An antibody Fv against an SRPBCC-family protein from Flavobacteriaceae

The target is an SRPBCC-family protein from Flavobacteriaceae; the sequence used may be one domain of it. Proteins of this family share a fold that often encloses a pocket for greasy ligands. Every structure and every outcome described here was computed, not measured, and whether any of these designs really binds is unknown.

Target sequence: MKYTIQVTINTPVEECFKLLDDHENMKHWQEGLVSYEHISGDPGKVNAKMKLNYKFGKRKMSLIETITFKEKNKAFHFNFDAKGMHNIQQNFFEAIDNNTTQWTSVNEFVPTNFAMRMMALLMPKAFRKQSEKYLTDFKNFAENGTSLAK

The site on the target is mostly a greasy helical surface, with F114, A115, M116, M118, M119, L121 and L122 on it and M123 close by. Beside it lies a strand patch of R59, K60, M61, A82 and M85. Positive charge rings the site, from K58 and K83 in loops, R59 and K60 in a strand, and R117 on the helix.

The binder is an antibody Fv, one heavy-chain and one light-chain variable domain. Residues are numbered sequentially along each chain.

Starting design: VH: QVQLPESGPRLVKPSETLSLTCSVSGESISKSGLLWTWIRQHPGKGLEWIGNIDSGGRTDYSPSLKTRLTISIDTSKNQFYLRLNSATAADTAVYYCARFYFSFSSTGPPIQAMDVWGQGTTVTVSS VL: DIVMTQSPLSLPVTPGEPASISCRSSQSLLNAYGLASLDWYLQKPGQSPQLLIYLADDRASGVPDRFSGSGSGTYFTLKISRVEAEDVGVYYCMQSLEAPLTFGQGTKVEIK

The predicted pose of the binder on its target:
Amino acid sequence: MKYTIQVTINTPVEECFKLLDDHENMKHWQEGLVSYEHISGDPGKVNAKMKLNYKFGKRKMSLIETITFKEKNKAFHFNFDAKGMHNIQQNFFEAIDNNTTQWTSVNEFVPTNFAMRMMALLMPKAFRKQSEKYLTDFKNFAENGTSLAK
Amino acid sequence: QVQLPESGPRLVKPSETLSLTCSVSGESISKSGLLWTWIRQHPGKGLEWIGNIDSGGRTDYSPSLKTRLTISIDTSKNQFYLRLNSATAADTAVYYCARFYFSFSSTGPPIQAMDVWGQGTTVTVSS
Amino acid sequence: DIVMTQSPLSLPVTPGEPASISCRSSQSLLNAYGLASLDWYLQKPGQSPQLLIYLADDRASGVPDRFSGSGSGTYFTLKISRVEAEDVGVYYCMQSLEAPLTFGQGTKVEIK
């Protein structure tokens, strides 16, 4: 399952990328994030792996994030893995002008067991909506300092 | 009140095709979050999953049956079907259709289960 | 294939007393959300199966609170706090983590 989403951010591309590259900022725009933990590789470099832990009520989700490509101010790509789930995420950044960035996120969700395959087939909009929320929450954080951390 | 009556011949001769229809009433077979499922139960034995189909026609089949098995759907008739080729006495069972319901809510627990079952239809494979 | 093993296979009960059925899976049933893809169904005599418990511990609509599910990973339990005569039938656990979907052998609960 593939989808592409975009957000326009009234913030310079250098600042957007700097905010995204700092893992301590994730709590400000990633709803449900409880903790993160470096697993292997050089932090912030290609092939670095990090465990992300989320909680949404009764549900708990742990993802292994792998950096697959990084080009300063232009691109930041990841794989995300959980049991029965593999997600390929390519993020592209374009300066619209000196104060405005367009973030394009290209996502592919690859389920590998029945439970995740059914979720992808039966609720395809849920993954897109969650990704749109993360991009929107980052936009609000970058533009206004609005934070989900409380 | 969703209902899933099963129908089809109750007697099938060996080597012939076992064919059943599940008629869905009380909701659209194309509604999202639903997976249409066939289950069977041999005389005096437990439940066996046969396979499932979604409204787009994507199927999953039991590996033990897949070489003989076709599940299909007709959304205009609000029905889905079971065909099992080359029937043998081992295919004698009660056949159930069931709705696998999946729902995801931020305010409550997700639902992931066969929450509605048909009444079952007995198929005997005998000469 | 994930093998589901129930114990006991036959459970004679006295009304008013508690009952417990176990289900063991050959692999962990935890899905990506940390929830077990494990259901319990009851087939009363002469009836179709009906859903009792889903995701290991959530009661289906209309199921009395004397029924409870617990467990995680590979070991699960269905409990009836006080058995009633209407609770007779065959109880099945089922996993929906991996295809093929698989059931336990069933536990026949009957009045002794």
């Amino acid at each position: 399952m593939k989808y592409t989403i975009q957000v326009t951010i009234n913030t310079p591309v250098e600042e957007c990328f700097k905010l995204l590259d700092d893992h301590e900022n994730m709590k400000h725009w990633q709803e449900g994030l409880v903790s993160y933990e470096h697993i292997s590789g050089d932090p912030g470099k290609v092939n670095a792996k990090m465990k992300l832990n989320y909680k949404f009520g009764k549900r708990k989700m742990s993802l292994i994030e792998t950096i697959t490509f990084k080009e300063k101010n232009k691109a930041f790509h990841f794989n995300f893995d959980a049991k029965g789930m593999h997600n390929i995420q390519q993020n592209f950044f374009e300066a619209i002008d000196n104060n405005t960035t367009q973030w394009t996120s290209v996502n592919e969700f690859v389920p590998t067991n029945f439970a995740m395959r059914m979720m992808a087939l039966l609720m395809p909009k849920a993954f897109r909506k969650q990704s749109e929320k993360y991009l929107t929450d980052f936009k609000n954080f970058a533009e206004n300092g609005t934070s989900l951390a409380k | 009140q969703v209902q899933l009556p099963e129908s089809g011949p109750r007697l099938v001769k060996p080597s012939e095709t076992l064919s059943l229809t599940c008629s869905v009433s009380g909701e659209s077979i194309s509604k999202s979050g639903l997976l249409w499922t066939w289950i069977r139960q041999h005389p005096g034995k437990g439940l066996e999953w046969i396979g499932n189909i979604d409204s787009g026609g994507r199927t999953d089949y039991s590996p033990s049956l897949k070489t003989r098995l076709t599940i299909s759907i007709d959304t205009s008739k609000n029905q889905f079907y079971l065909r099992l080729n080359s029937a043998t006495a081992a295919d004698t069972a009660v056949y159930y259709c069931a709705r696998f319901y999946f729902s995801f809510s931020s305010t409550g627990p997700p639902i992931q289960a066969m929450d509605v079952w048909g009444q079952g239809t007995t198929v005997t494979v005998s000469s | 294939d994930i093998v589901m093993t129930q114990s006991p296979l036959s459970l004679p009960v006295t009304p008013g007393e508690p009952a417990s059925i176990s289900c063991r899976s050959s692999q962990s049933l935890l899905n990506a959300y940390g929830l077990a893809s494990l259901d319990w169904y009851l087939q009363k005599p002469g009836q179709s199966p009906q859903l009792l418990i889903y995701l290991a511990d959530d009661r289906a609509s209309g199921v009395p609170d004397r029924f409870s599910g617990s467990g995680s990973g590979t070991y699960f339990t269905l409990k009836i706090s006080r058995v009633e005569a209407e609770d007779v039938g065959v109880y099945y656990c089922m996993q929906s983590l991996e295809a093929p979907l698989t059931f336990g052998q069933g536990t026949k609960v009957e009045i002794k």

In the starting model, heavy-chain L35, F100, F102 and F104 covered the target's helical surface, with F104 also reaching target R59. Light-chain Y33 lay against target R59, M61, M116 and M119, while light-chain A99 and L101 touched target F114. Light-chain D57 and D58 paired with target K58, and heavy-chain D60 with target R117. Backbone hydrogen bonds joined light-chain Y33 and G34 to target K60, and light-chain L97 to target F114 and A115.

The first candidate carried two heavy-chain mutations in CDR-H3, F to W at position 104 and S to D at position 106. The calculation favored it over the starting design, and both mutations were carried forward. W104 kept the neighbors F104 had had, target R59, M119 and M123, while position 106 made no steady contact before or after. A larger aromatic ring may cover this greasy patch better, but the two changes came together and neither can be credited alone.

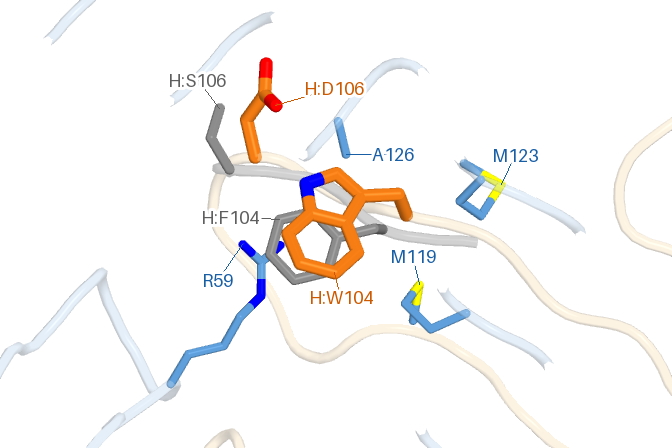
Heavy-chain F104W and S106D, with the old side chains in gray, the new ones in orange, and target residues R59, M119, M123 and A126 in blue. Only one of the repeated predictions is pictured each time, with dashes for its possible hydrogen bonds; the description keeps to bonds found in a majority of the models.

The next candidate made two charge-preserving mutations, D to E at heavy-chain position 106 and E to D at light-chain position 98 in CDR-L3. The calculation was indifferent, so neither was kept. Heavy-chain E106 came only marginally near target R59, and light-chain D98 kept the same slight contact with target N113 and F114 that E98 had made. Swapping one acid for another, at positions on the fringe of the interface, probably changed too little to matter.

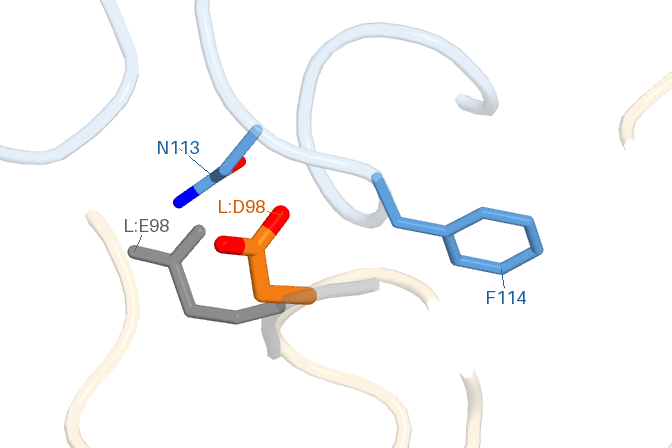
Light-chain E98D beside target residues N113 and F114.

Another candidate put leucine at heavy-chain position 106 in place of D, and tyrosine at light-chain position 101 in place of L. This was strongly disfavored by the calculation, and the current lead stood. The model gave no trustworthy placement for the pair, so the new contacts can't be read. In the lead, heavy-chain D106 had no steady partner, whereas light-chain L101 lay against target F114. The larger, more polar tyrosine may have suited that spot poorly, though the leucine could equally share the blame.

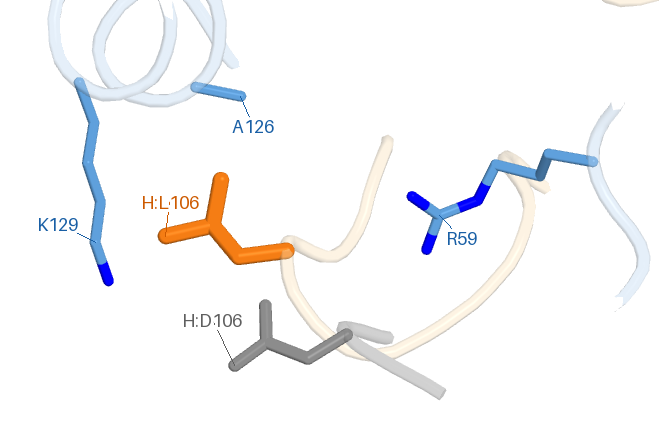
Heavy-chain D106L laid onto the earlier design's pose, with target residues R59, A126 and K129.

The following candidate changed P to S at heavy-chain position 109, in CDR-H3, and L to F at light-chain position 101. Again the calculation came out heavily against it, and nothing was carried forward. The binding pose was too uncertain to interpret. P109 had no steady target contact to lose, while L101 did, with target F114. Phenylalanine is as greasy as leucine, so if position 101 was at fault, size is a likelier reason than polarity.

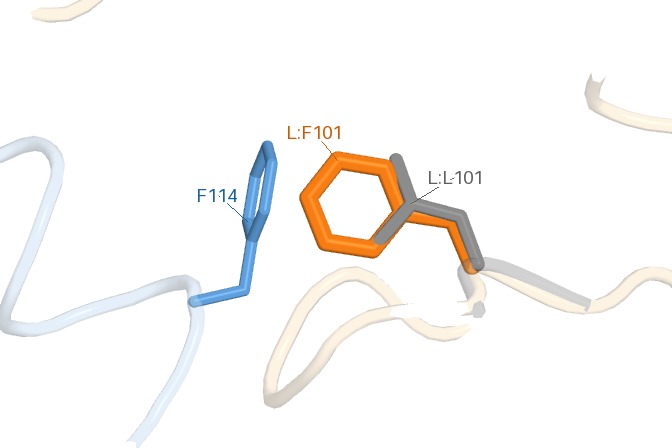
Light-chain L101F laid onto the earlier design's pose, with target residue F114.

Next came G to T at heavy-chain position 108, in CDR-H3, with A to L at light-chain position 32, in CDR-L1. The calculation disfavored this candidate, and the lead stayed as it was. Light-chain L32 actually gained ground, touching target M61 and A82 as well as the M116 that A32 had reached. At heavy-chain position 108, however, the backbone hydrogen bond to target R59 was lost and only a faint contact remained. That loss may have outweighed the greasy gain, though the pair was never separated.

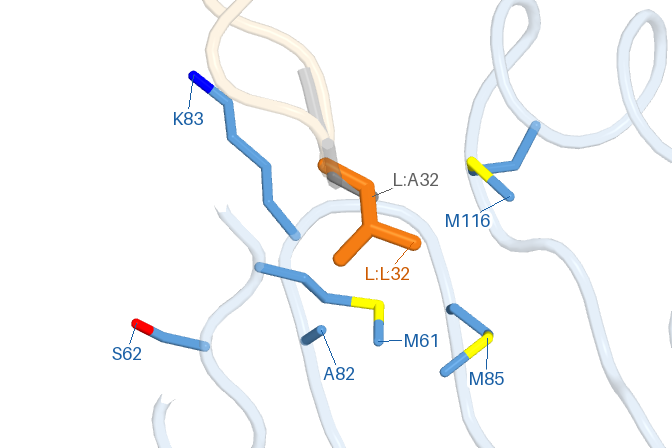
Light-chain A32L among target residues M61, S62, A82, K83, M85 and M116.

A further candidate had R to Y at heavy-chain position 58, in CDR-H2, and A to I at light-chain position 32. The calculation favored it, and both mutations joined the current lead. Light-chain I32 reached target M61, A82, M85 and M116, where A32 had touched only M116. Heavy-chain Y58 kept R58's contact with target L121, without bringing another positive charge to a positively charged site. Either change could plausibly have helped, and the model doesn't say which did.

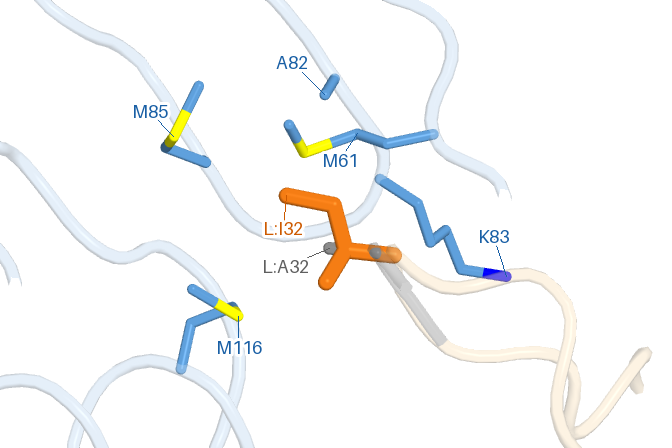
Light-chain A32I with target residues M61, A82, K83, M85 and M116.

Two more CDR-H3 mutations followed on the heavy chain, F to H at position 102 and S to N at position 105. The result was disfavored by a large margin, and neither was retained. H102 still touched target M118 and L122, as F102 had, and position 105 stayed at the edge of target R59. Elsewhere, heavy-chain Y58 lost target L121 and light-chain A99 lost target F114. Histidine is more polar than phenylalanine, which may suit this greasy surface less, even where the list of neighbors is unchanged.

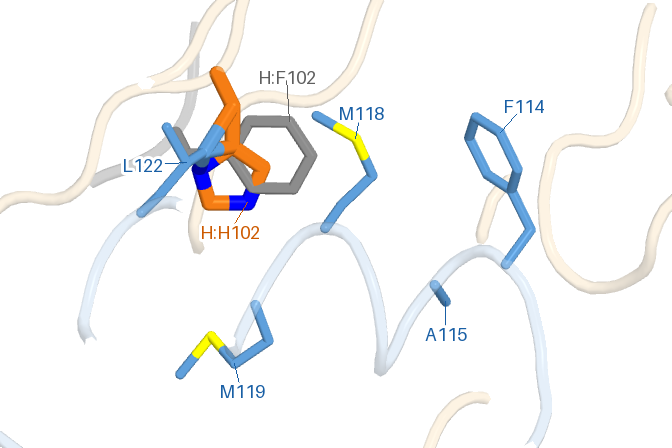
Heavy-chain F102H with target residues F114, A115, M118, M119 and L122.

One candidate altered three heavy-chain residues: L to V at position 34 and L to F at position 35, both in CDR-H1, and S to W at position 105. It was very much disfavored by the calculation, and the lead was unchanged. No reliable pose came back. In the lead, L35 lay against target M118 and L122, L34 brushed L122, and S105 sat near R59. Two of the three new side chains are much bulkier, and crowding is a reasonable guess, but the culprit can't be singled out.

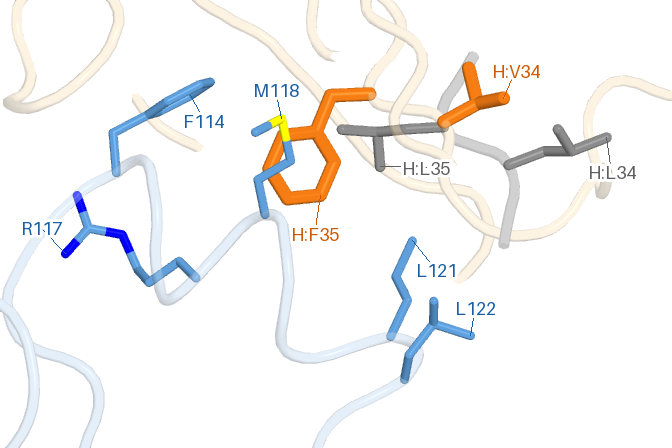
Heavy-chain L34V and L35F with target residues F114, R117, M118, L121 and L122.

Then came F to L at heavy-chain position 100, F to Y at heavy-chain position 102, and L to R at light-chain position 97, in CDR-L3. The calculation was firmly against this candidate, and all three were dropped. The model could not place it with any certainty. What stood to be lost was clear: F100 on target F114, F102 on target M118 and L122, and the backbone pairing of light-chain L97 with target F114 and A115. Arginine also adds positive charge near a target already rich in it, a plausible but unproven part of the penalty.

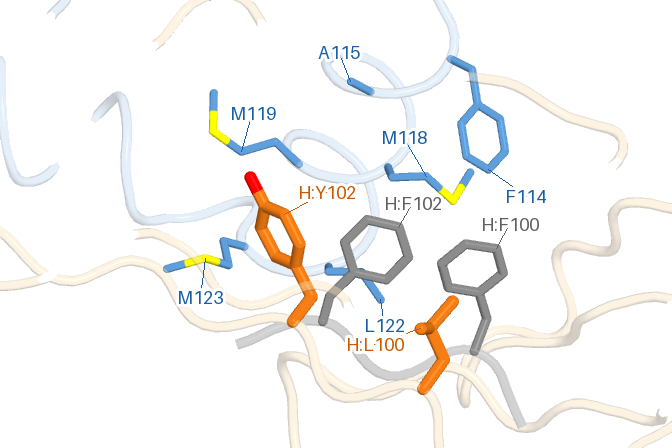
Heavy-chain F100L and F102Y with target residues F114, A115, M118, M119, L122 and M123.

The next three mutations were D to A at heavy-chain position 54, in CDR-H2, P to F at heavy-chain position 110, in CDR-H3, and L to E at light-chain position 30, in CDR-L1. The calculation favored the set, and all three went into the current lead. Light-chain E30 formed a salt bridge with target K83, where L30 had offered only a backbone hydrogen bond. A54 kept D54's contact with target L121, while F110 held target R59 only loosely and gave up P110's contact with M119. The new charge pair is the most visible gain, but the three were not tested apart.

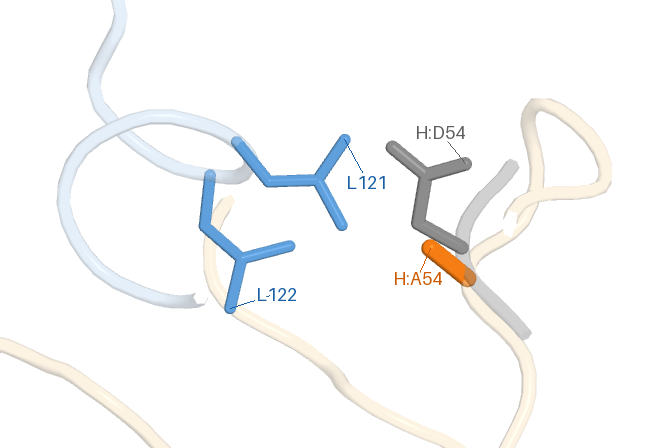
Heavy-chain D54A with target residues L121 and L122.

The candidate after that returned heavy-chain position 104 from W to F and changed A to L at light-chain position 99, in CDR-L3. It was disfavored, and W104 and A99 stayed. F104 touched target R59, M119 and M123, one neighbor more than W104 had in the lead, and L99 remained on target F114. Heavy-chain A54 lost its contact with target L121. The nearby contacts don't explain the result, though it is consistent with tryptophan suiting position 104.

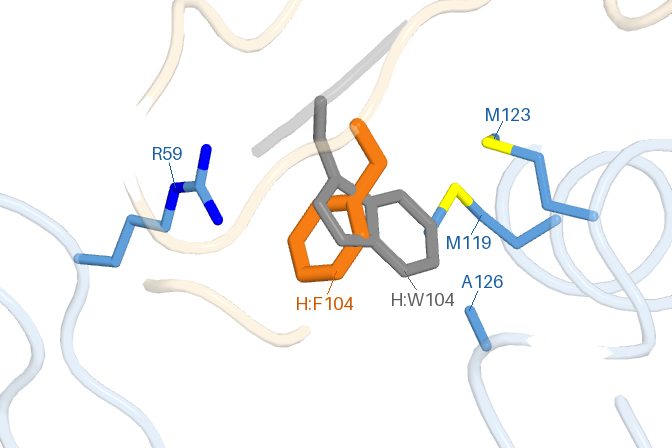
Heavy-chain W104F with target residues R59, M119, M123 and A126.

The same two mutations were then tried with a third, Y to F at light-chain position 33, in CDR-L1. This too was disfavored by the calculation, and the lead held. Light-chain F33 kept its contact with target R59 and the backbone pairing with target K60, and added M119. Contacts at position 104 and position 99 matched the previous candidate, and A54 again lost target L121. Removing the tyrosine's hydroxyl brought no evident rescue, but its own effect remains unknown.

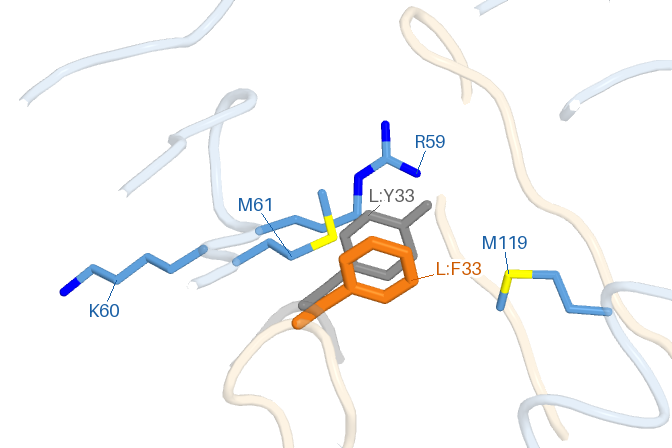
Light-chain Y33F with target residues R59, K60, M61 and M119.

A milder pair was G to A at heavy-chain position 33, in CDR-H1, and L to I at light-chain position 35, in CDR-L1. The calculation saw no real difference, and the lead was kept. Heavy-chain A33 still only grazed target L122, and light-chain I35 stayed against target R59. Oddly, the model lost the salt bridge from light-chain E30 to target K83, along with contacts from heavy-chain L35 and A54, without a clear penalty. The contacts don't account for that. Both swaps are small and stay greasy, which fits a neutral outcome.

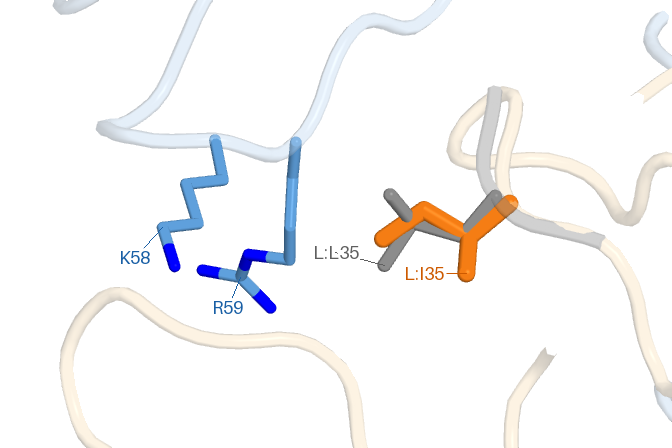
Light-chain L35I with target residues K58 and R59.

Another candidate changed two light-chain residues, Y to R at position 33 and L to Y at position 101. The calculation disfavored it severely, and neither was adopted. Once more there was no dependable pose to read. Y33 had been lying against target R59 and L101 against target F114. An arginine at position 33 would put like charge beside target R59 and K60, a likely source of trouble, although the change at 101 may have contributed.

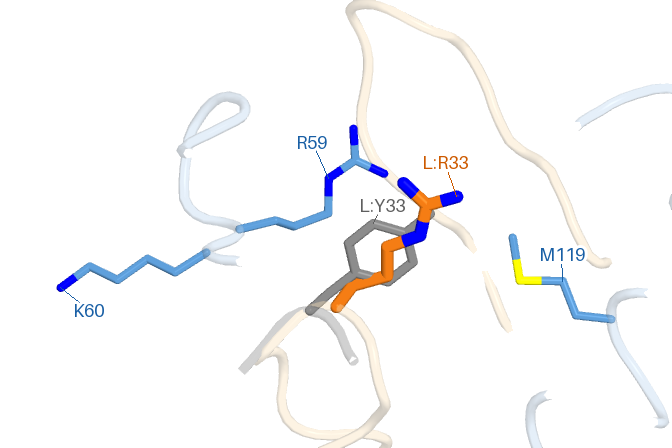
Light-chain Y33R with target residues R59, K60 and M119.

The overall best was therefore the candidate that brought in A54, F110 and E30. Together with the earlier gains, it carries heavy-chain D54A, R58Y, F104W, S106D and P110F and light-chain L30E and A32I, and the calculation favored it over the starting design by a wide margin.

Final design: VH: QVQLPESGPRLVKPSETLSLTCSVSGESISKSGLLWTWIRQHPGKGLEWIGNIASGGYTDYSPSLKTRLTISIDTSKNQFYLRLNSATAADTAVYYCARFYFSWSDTGPFIQAMDVWGQGTTVTVSS VL: DIVMTQSPLSLPVTPGEPASISCRSSQSLENIYGLASLDWYLQKPGQSPQLLIYLADDRASGVPDRFSGSGSGTYFTLKISRVEAEDVGVYYCMQSLEAPLTFGQGTKVEIK

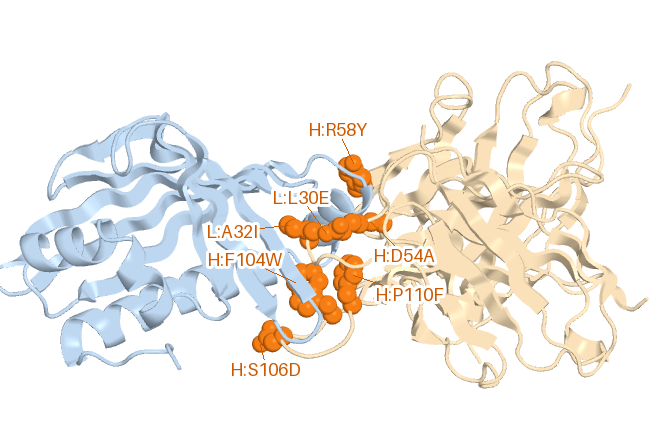
The whole final complex, with the target in pale blue, the binder in pale orange, and the side chains that differ from the start as orange spheres.

The predictions favor a binder that sets a greasy, aromatic heavy-chain surface against the target's helix. Heavy-chain L35, F100 and F102 carry much of it, and every candidate that altered one of them was strongly disfavored, always alongside other changes. At position 102 neither histidine nor tyrosine was tolerated in the combinations tried, so plain phenylalanine looks safest. Tryptophan at position 104 was in the favored candidate, and both returns to phenylalanine were in disfavored ones, each time with company.

On the light chain, position 32 seems to want a mid-sized greasy side chain. Isoleucine appeared in a favored candidate; leucine made similar contacts in a disfavored one, where the change at heavy-chain G108 may be to blame. Position 101 is best left as leucine, since tyrosine and phenylalanine appeared only in heavily disfavored candidates. Position 33 suits an uncharged aromatic better than arginine, as far as the mixed evidence goes.

Around the rim, the target's lysines and arginines call for acidic partners: light-chain D57 and D58 for K58, heavy-chain D60 for R117, and probably light-chain E30 for K83. The things to avoid are added positive charge near R59 and K60, polar replacements in the greasy center, and bulk where the fit is already close. Backbone contacts at heavy-chain G108 and light-chain Y33, G34 and L97 also deserve protection, though no candidate tested them alone.